# Interface Substitutions in a Nanobody Designed Against a Pyridoxal-5'-Phosphate-Dependent Protein

The starting design is a 114-residue nanobody directed at subunit beta of a pyridoxal-5'-phosphate-dependent protein from Enterobacterales, or possibly one domain of it. All complexes are modelled, and the binding outcomes drawn from them are predictions rather than measurements.

Target sequence: MINEMMKVPDGATVAAMLRLEQILGRRPGASTGTNFWGMLQVAKRLRAQGQSAALVTLLCDSGERYPDTYYNPQWVAEQIGDIQAWQRELQ

Starting design: QVQLVESGGGLVQAGGSLRLSCAASGSISSALRVGWYRQAPGKQRELVAAIIIGGIIIYADSVKGRFTLSRDNAKNTVYLQMNSLKPEDTAVYYCNVLEETEYWGQGTQVTVSS

Here is the predicted structure of the unmutated complex.
Amino acid sequence: MINEMMKVPDGATVAAMLRLEQILGRRPGASTGTNFWGMLQVAKRLRAQGQSAALVTLLCDSGERYPDTYYNPQWVAEQIGDIQAWQRELQ
Amino acid sequence: QVQLVESGGGLVQAGGSLRLSCAASGSISSALRVGWYRQAPGKQRELVAAIIIGGIIIYADSVKGRFTLSRDNAKNTVYLQMNSLKPEDTAVYYCNVLEETEYWGQGTQVTVSS
């Protein structure tokens, strides 16, 4: 920690899923997106402190269950809202 | 244009180890993805392991705990240490780098005999 009480907002999870799709060429599931977002925050903090660590995750779920929700831009806009701030962090 | 040259493939008995290397002709330190994919006959190409943004390493669940990805930025080289190999790991392994465009190596055959 870790700024320990990190909660991952749904918008951050969606932003991470979309960015990972760009990077991996396939749609990961929501748990992969949430884990990736959280690990990125840890990686950024460690780098700012001059530290490094092996940060490892598994590609263990599939985005095939989310085409009408997290991978649907209209659904995201209506149920979650604007995710652009989180998307900018993943650039 | 980045050229990728794989080495280290071959024939090995189940339970054995191999170390794949991929030498890049240019810097790969800023790539969005650097890693390995594999393709078995009659199957789709699948991700094995990659270093992605933030230095985060992602592994396919099927290789968890057996394969280790590492990178030497000074040598522009990425390595895949493959331990406890199984016949189902038999495939052509491709080095892959994603920057503005995607680059692939020619592939190296890994064959694991029972």

Residues are numbered sequentially along each chain, without an antibody numbering scheme. The binder's CDR2 lies along a target strand, with Ile57 and Tyr59 forming backbone hydrogen bonds to target Leu55, Thr57 and Leu59. Binder Ile52, Ile53, Ile56 and Ile58 cover a hydrophobic surface that includes the target's helical residues Ile23, Leu24, Phe36, Met39 and Leu40. Binder Arg33 in CDR1 and framework Tyr37 hydrogen-bond to the backbone of target Ile23 and Leu24, respectively.

Each mutant is made from the best binder so far, called the parent sequence, and compared with it.

## 1. Leu32→His/Gly54→Ala/Leu98→Val

Leu32 in CDR1 and Gly54 in CDR2 only graze the target, while Leu98 in CDR3 rests on target Ile23. In this mutant, the binder's predicted hold on the target is weaker. Ala54 stays peripheral, neither His32 nor Val98 keeps a steady contact, and binder Ile53 leaves target Ile23 and Phe36 for Leu40 and Leu90. Poorer coverage of Ile23 may be responsible, though no single substitution can be blamed.

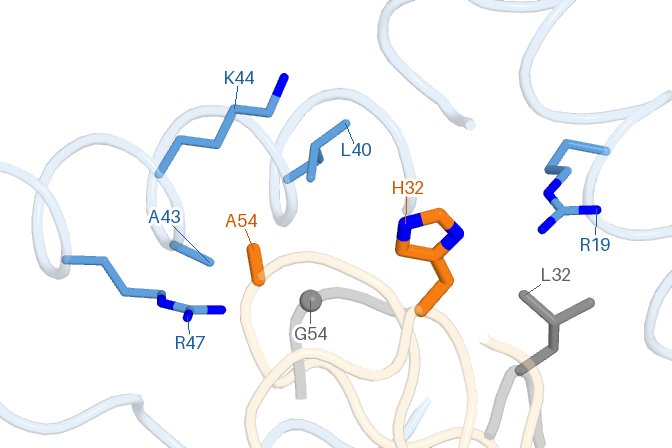
Gly54→Ala and Leu32→His, with old side chains in gray, new ones in orange, and target Arg19, Leu40, Ala43 and Arg47 in blue. These views use one predicted model apiece and draw its polar contacts as dashes; the text goes by what most predictions agree on, which may be fewer bonds.

## 2. Arg33→Tyr/Tyr59→Phe

Arg33 lies against target Ile23 and bonds to its backbone, and Tyr59 leans on target Val56. On evaluation, this binder is predicted to bind far more weakly than the parent sequence. It cannot be placed reliably on the target. A rigid ring at position 33 may fail to reproduce arginine's hydrogen bond, but losing the Tyr59 hydroxyl could also matter.

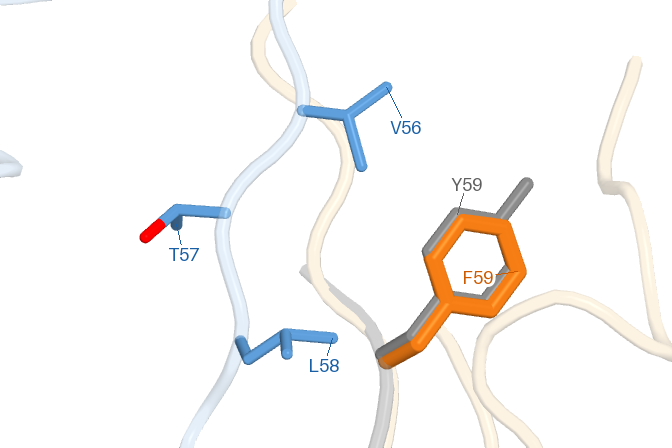
Tyr59→Phe, overlaid on the parent's pose beside target Val56, Thr57 and Leu58.

## 3. Arg33→Phe/Ile52→Arg/Tyr59→Thr

Arg33 and Ile52 both touch target Ile23, Ile52 also meets target Phe36, and Tyr59 lies along the target strand. As a result of these substitutions, predicted affinity decreases sharply. No dependable pose emerges. Phenylalanine cannot donate a side-chain hydrogen bond, and arginine brings charge into a hydrophobic patch; either could contribute.

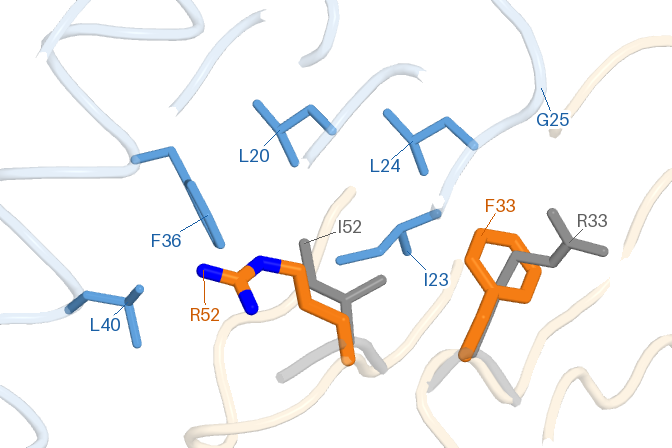
Ile52→Arg and Arg33→Phe, overlaid on the parent's pose near target Ile23, Leu24 and Phe36.

## 4. Arg33→Lys

Here only Arg33, the hydrogen-bond partner of target Ile23, changes. Set against the parent sequence, the mutant shows superior predicted binding and becomes the new parent. Lys33 keeps both the bond and the packing, and framework Leu47 gains contact with target Leu24. Lysine is likewise a long, positive donor, and its smaller tip may fit more easily.

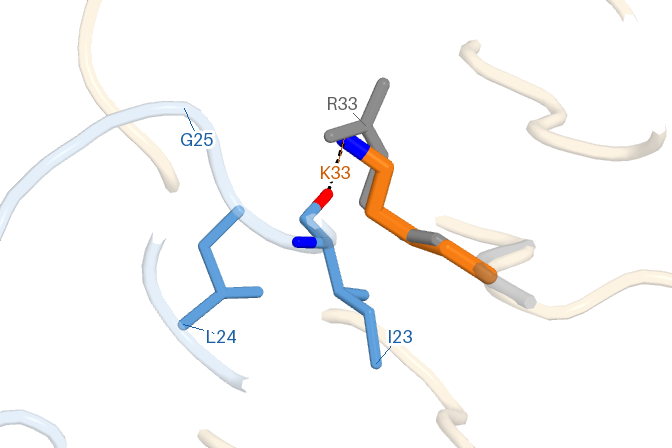
Arg33→Lys beside target Ile23, Leu24 and Gly25.

## 5. Lys33→Leu/Ile53→Met/Tyr59→Phe

Lys33 bonds to target Ile23, Ile53 covers target Ile23 and Phe36, and Tyr59 touches target Val56. With these substitutions, the binder is expected to hold the target far less firmly. Its placement becomes uncertain. Leucine lacks lysine's donor group, a plausible cause that cannot be separated from the other changes.

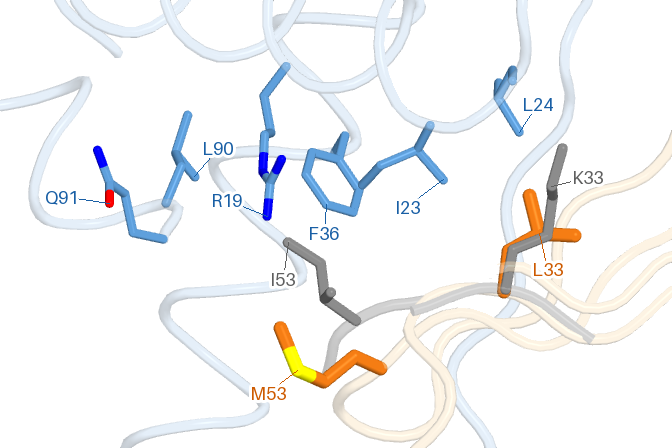
Ile53→Met and Lys33→Leu, overlaid on the parent's pose near target Ile23, Leu24 and Phe36.

## 6. Ile53→Val

Ile53 spans target Ile23 and Phe36. In the valine mutant, the binder's modelled hold is weaker. Val53 retains Phe36 but no longer reaches Ile23, and binder Ile58 loses target Leu58. Valine, shorter by a carbon, apparently covers this patch less well.

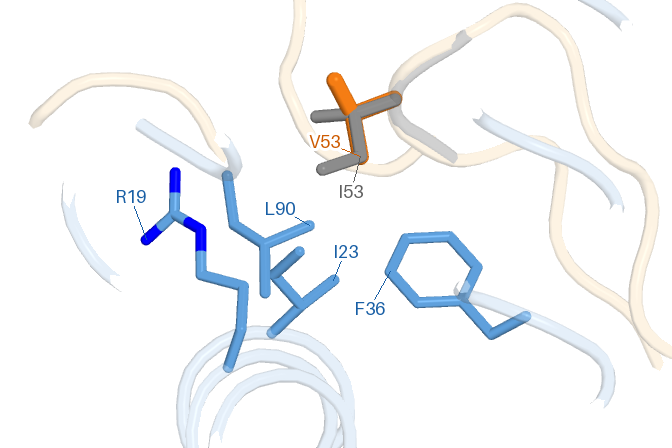
Ile53→Val among target Arg19, Ile23, Phe36 and Leu90.

## 7. Leu32→Ile/Ile56→Tyr/Ile58→Glu

Leu32 is peripheral, whereas Ile56 nestles among target Phe36, Met39, Leu40 and Leu55, and Ile58 sits between target Leu24 and the strand. This binder is computed to bind far more weakly than the parent sequence. The model yields no trustworthy arrangement. Tyrosine may crowd its pocket, and burying glutamate among leucines is probably costly.

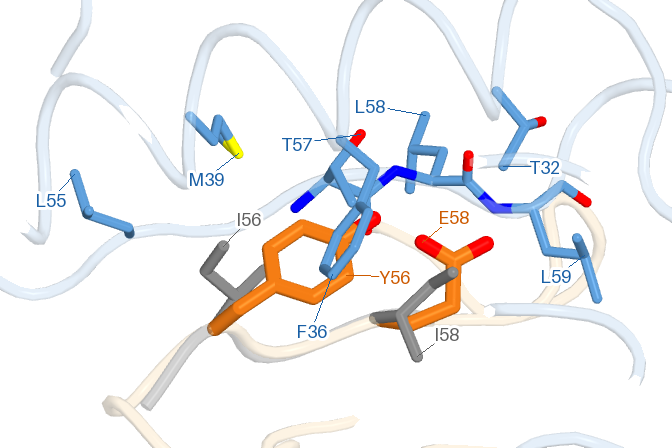
Ile56→Tyr and Ile58→Glu, overlaid on the parent's pose near target Phe36, Met39, Leu55 and Leu59.

## 8. Ile52→Ser/Ile57→Asn

Ile52 contacts target Ile23 and Phe36, while the Ile57 backbone pairs with target Leu55 and Thr57. As a result of the two substitutions, predicted affinity falls steeply. The complex is too uncertain for contacts to be assigned. Serine removes hydrophobic surface, and asparagine favors a strand less than isoleucine does, so both may play a part.

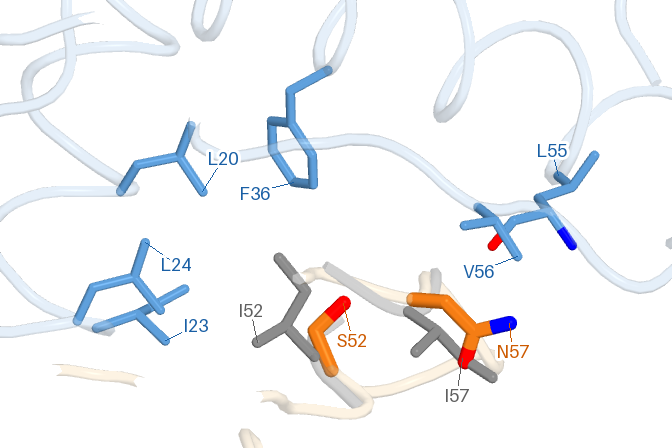
Ile57→Asn and Ile52→Ser, overlaid on the parent's pose near target Ile23, Phe36, Leu55 and Val56.

## 9. Ile53→Pro/Gly55→Glu

Ile53 lies on target Ile23 and Phe36, and Gly55 just brushes target Leu55. Compared with the parent sequence, this mutant has superior predicted binding, and both substitutions are carried forward. Pro53 keeps the same partners, Glu55 remains marginal, and binder Ile52 loses target Ile23. The contacts do not explain the gain, which might instead reflect a less flexible CDR2 loop.

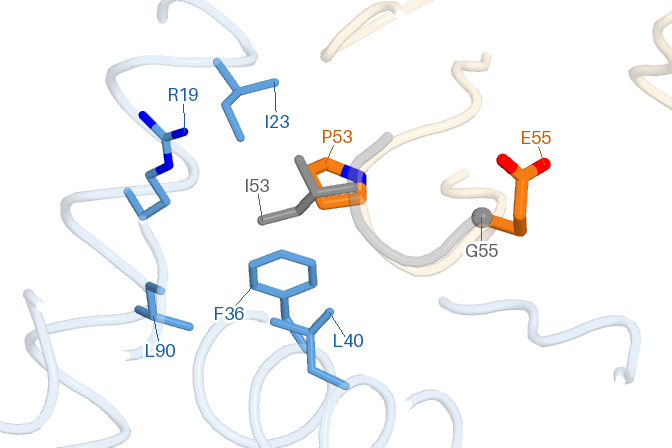
Ile53→Pro and Gly55→Glu with target Ile23, Phe36 and Leu40.

## 10. Ile56→Val/Ile57→Thr/Tyr59→Asn

Ile56 fills the pocket around target Phe36, while Ile57 and Tyr59 pair with the target strand. With these substitutions, the binder is predicted to hold the target less firmly. The backbone bonds survive, and Thr57 takes over from position 59 in touching target Val56. However, binder Val56 loses target Leu40, and binder Leu47 and Ile58 lose target Leu24 and Leu58, respectively. The sparser packing may account for the decline.

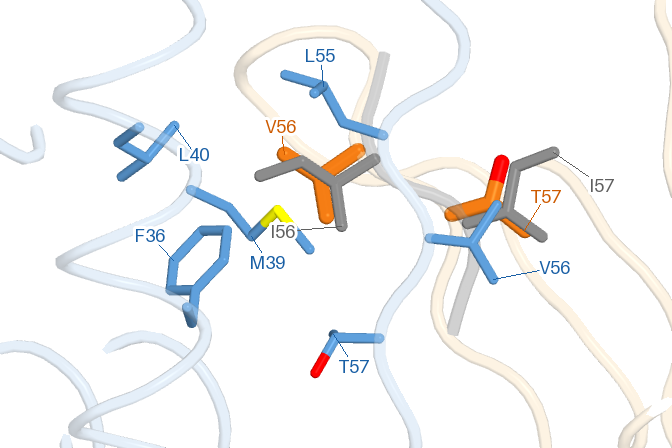
Ile56→Val and Ile57→Thr with target Phe36, Met39, Leu40 and Val56.

## 11. Lys33→Ser/Tyr59→Phe/Leu98→Val

Lys33 and Leu98 both contact target Ile23, and Tyr59 meets target Val56. In this mutant, the binder's predicted hold is much weaker. No pose is well supported. Shortening both neighbors of Ile23 plausibly leaves it exposed, although Tyr59→Phe again confounds the interpretation.

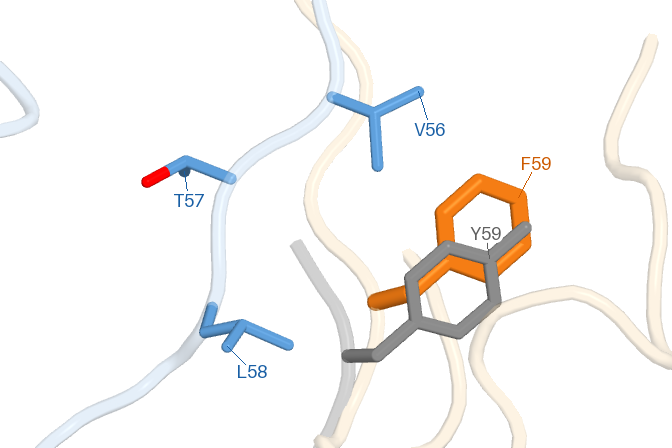
Tyr59→Phe beside target Val56, Thr57 and Leu58.

## 12. Tyr59→Asn

Tyr59 rests on target Val56 and bonds through its backbone to target Thr57 and Leu59. On evaluation, the mutant is predicted to bind about as strongly as the parent sequence, which is retained. Asn59 preserves the backbone bonds and binder Ile57 picks up target Val56, while binder Leu47 and Ile58 shed some packing. The aromatic ring thus appears dispensable.

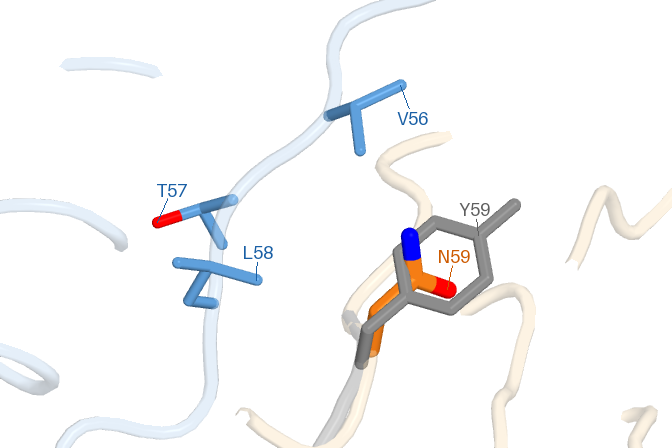
Tyr59→Asn beside target Val56, Thr57 and Leu58.

## 13. Gly54→His

Gly54 makes only glancing contact with target Leu40, Ala43, Arg47 and Leu55. As a result of Gly54→His, computed affinity decreases. His54 lies against target Leu40 and hydrogen-bonds to Arg47, and binder Lys33 and Ile52 also gain packing. Yet binder Pro53 loses target Phe36, and binder Ile56 loses target Leu40. The added side chain may shift the loop away from more valuable contacts.

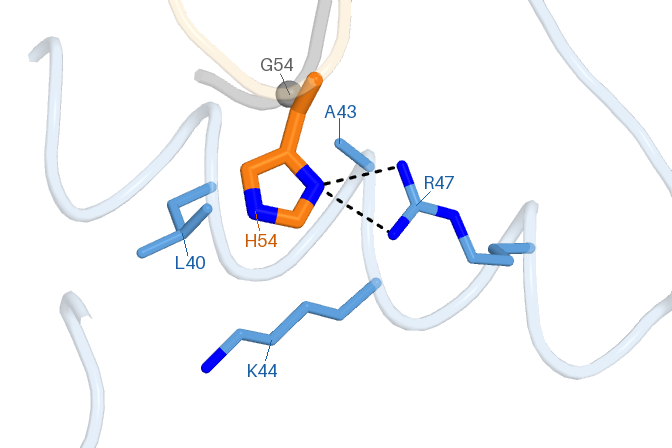
Gly54→His facing target Leu40, Ala43, Lys44 and Arg47.

## 14. Ile52→Tyr/Gly54→Ala/Ile58→Phe

Ile52 touches target Phe36, Gly54 lies at the rim, and Ile58 contacts target Leu24 and the strand. Set against the parent sequence, the mutant has far inferior predicted binding. Its position on the target is unresolved. The aromatic rings may be too bulky for sites that accommodate isoleucine, and alanine may strain the loop.

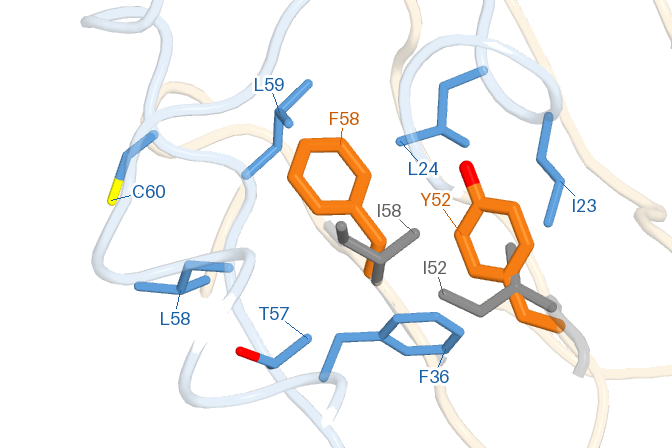
Ile58→Phe and Ile52→Tyr, overlaid on the parent's pose near target Ile23, Leu24, Phe36 and Leu59.

## 15. Pro53→Leu/Ile56→Val/Tyr59→Asn

Pro53 covers target Ile23 and Phe36, Ile56 occupies the adjoining pocket, and Tyr59 touches target Val56. With these substitutions, the binder is predicted to hold the target more firmly, and it becomes the parent sequence.

Leu53 keeps proline's partners, binder Val56 retains target Phe36, Met39 and Leu40 but not Leu55, and Asn59 maintains the strand pairing. Binder Ile52 regains target Ile23 and Glu55 settles onto target Leu40 and Ala43, although binder Leu47 and Ile58 lose some contacts. Since Ile56→Val and Tyr59→Asn also occur in mutant 10, leucine's larger hydrophobic surface is an attractive explanation, but it is not tested alone.

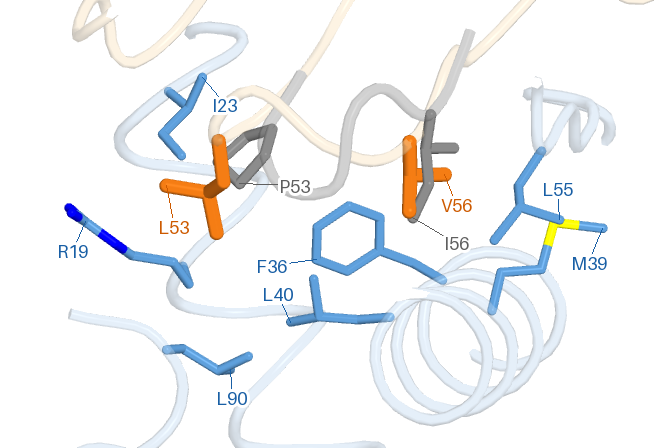
Ile56→Val and Pro53→Leu with target Ile23, Phe36, Met39 and Leu40.

## 16. Ile52→Val/Leu53→Asp/Ile57→Asp

Ile52 and Leu53 share target Ile23 and Phe36, and Ile57 pairs with the strand while touching target Val56. In this mutant, the binder's modelled hold is far weaker. Val52 and Asp57 keep their positions' contacts, but Asp53 abandons the hydrophobic patch for a salt bridge with target Arg19, and binder Ile58 loses target Phe36. The ion pair seemingly cannot repay the lost packing.

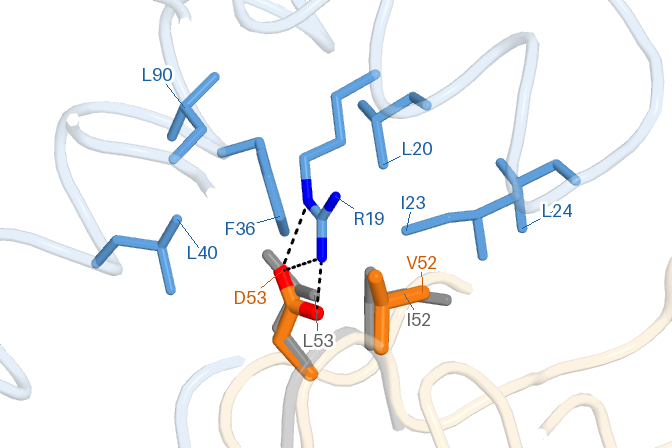
Ile52→Val and Leu53→Asp with target Arg19, Ile23 and Phe36.

## 17. Glu55→Tyr

Glu55 lies on target Leu40 and Ala43 and forms a salt bridge with Arg47. The tyrosine mutant is expected to bind about as strongly as the parent sequence, which stays in place. Tyr55 spreads across target Leu40, Ala43, Lys44 and Arg47. Broader packing may offset the missing salt bridge.

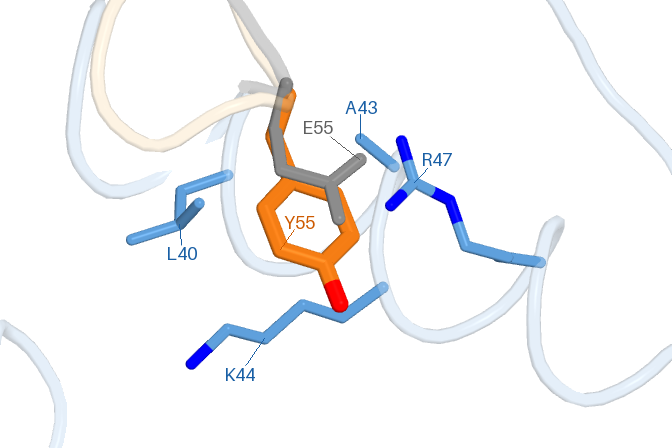
Glu55→Tyr facing target Leu40, Ala43, Lys44 and Arg47.

## 18. Leu53→Asp/Gly54→Ile

Leu53 covers target Ile23 and Phe36, while Gly54 skims target Arg47. As a result of these substitutions, predicted affinity decreases greatly. Asp53 only grazes target Leu40, and Ile54 finds no lasting partner. Binder Glu55 trades its helix packing for a backbone bond to target Leu55, and binder Ile58 loses target Phe36. Charge at position 53 and bulk at 54 may both unseat the loop.

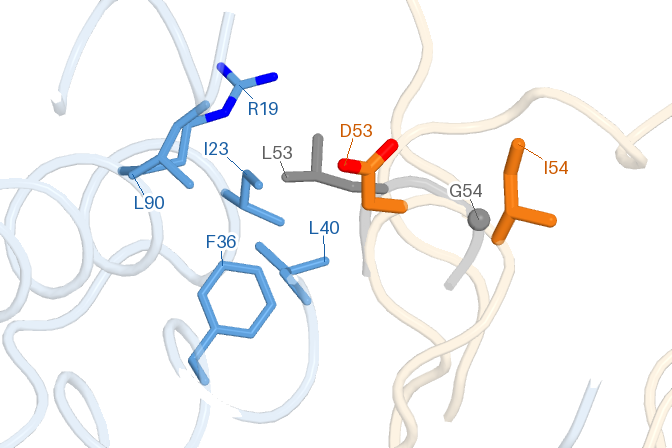
Leu53→Asp and Gly54→Ile with target Arg19, Ile23, Phe36 and Leu40.

## The resulting design and what the target favors

The best design is mutant 15, which is predicted to bind far better than the starting nanobody. It carries Arg33→Lys/Ile53→Leu/Gly55→Glu/Ile56→Val/Tyr59→Asn.

Final design: QVQLVESGGGLVQAGGSLRLSCAASGSISSALKVGWYRQAPGKQRELVAAIILGEVIINADSVKGRFTLSRDNAKNTVYLQMNSLKPEDTAVYYCNVLEETEYWGQGTQVTVSS

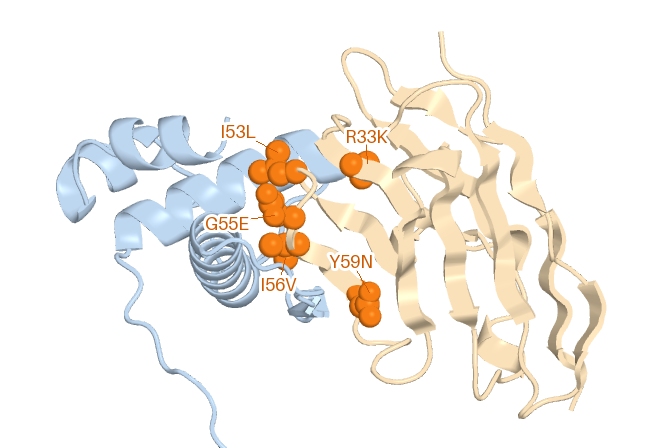
The final complex, with the target in pale blue, the binder in pale orange, and side chains that differ from the start as orange spheres.

The predictions favor a CDR2 that pairs with the target strand through the backbone of binder positions 57 and 59, while laying aliphatic side chains over the surface around target Ile23 and Phe36. The preferred combination is isoleucine at 52, 57 and 58, leucine at 53 and valine at 56. At binder position 33, lysine is favored over arginine as a donor to the target Ile23 backbone, with binder Tyr37 and Leu98 making supporting contacts. There is more latitude at position 55, where glutamate and tyrosine perform alike, and at 59, where asparagine can replace tyrosine.

The predictions disfavor replacing binder Gly54 and placing valine or aspartate at 53. Mutants also fare poorly when they lose the long, positive donor at 33, or put polar or aromatic residues at 52 or 58. Apart from Gly54→His and Ile53→Val, these warnings rest on combined substitutions and are correspondingly less certain. In these models, a new hydrogen bond or salt bridge at the rim does not make up for uncovering the target's hydrophobic patch.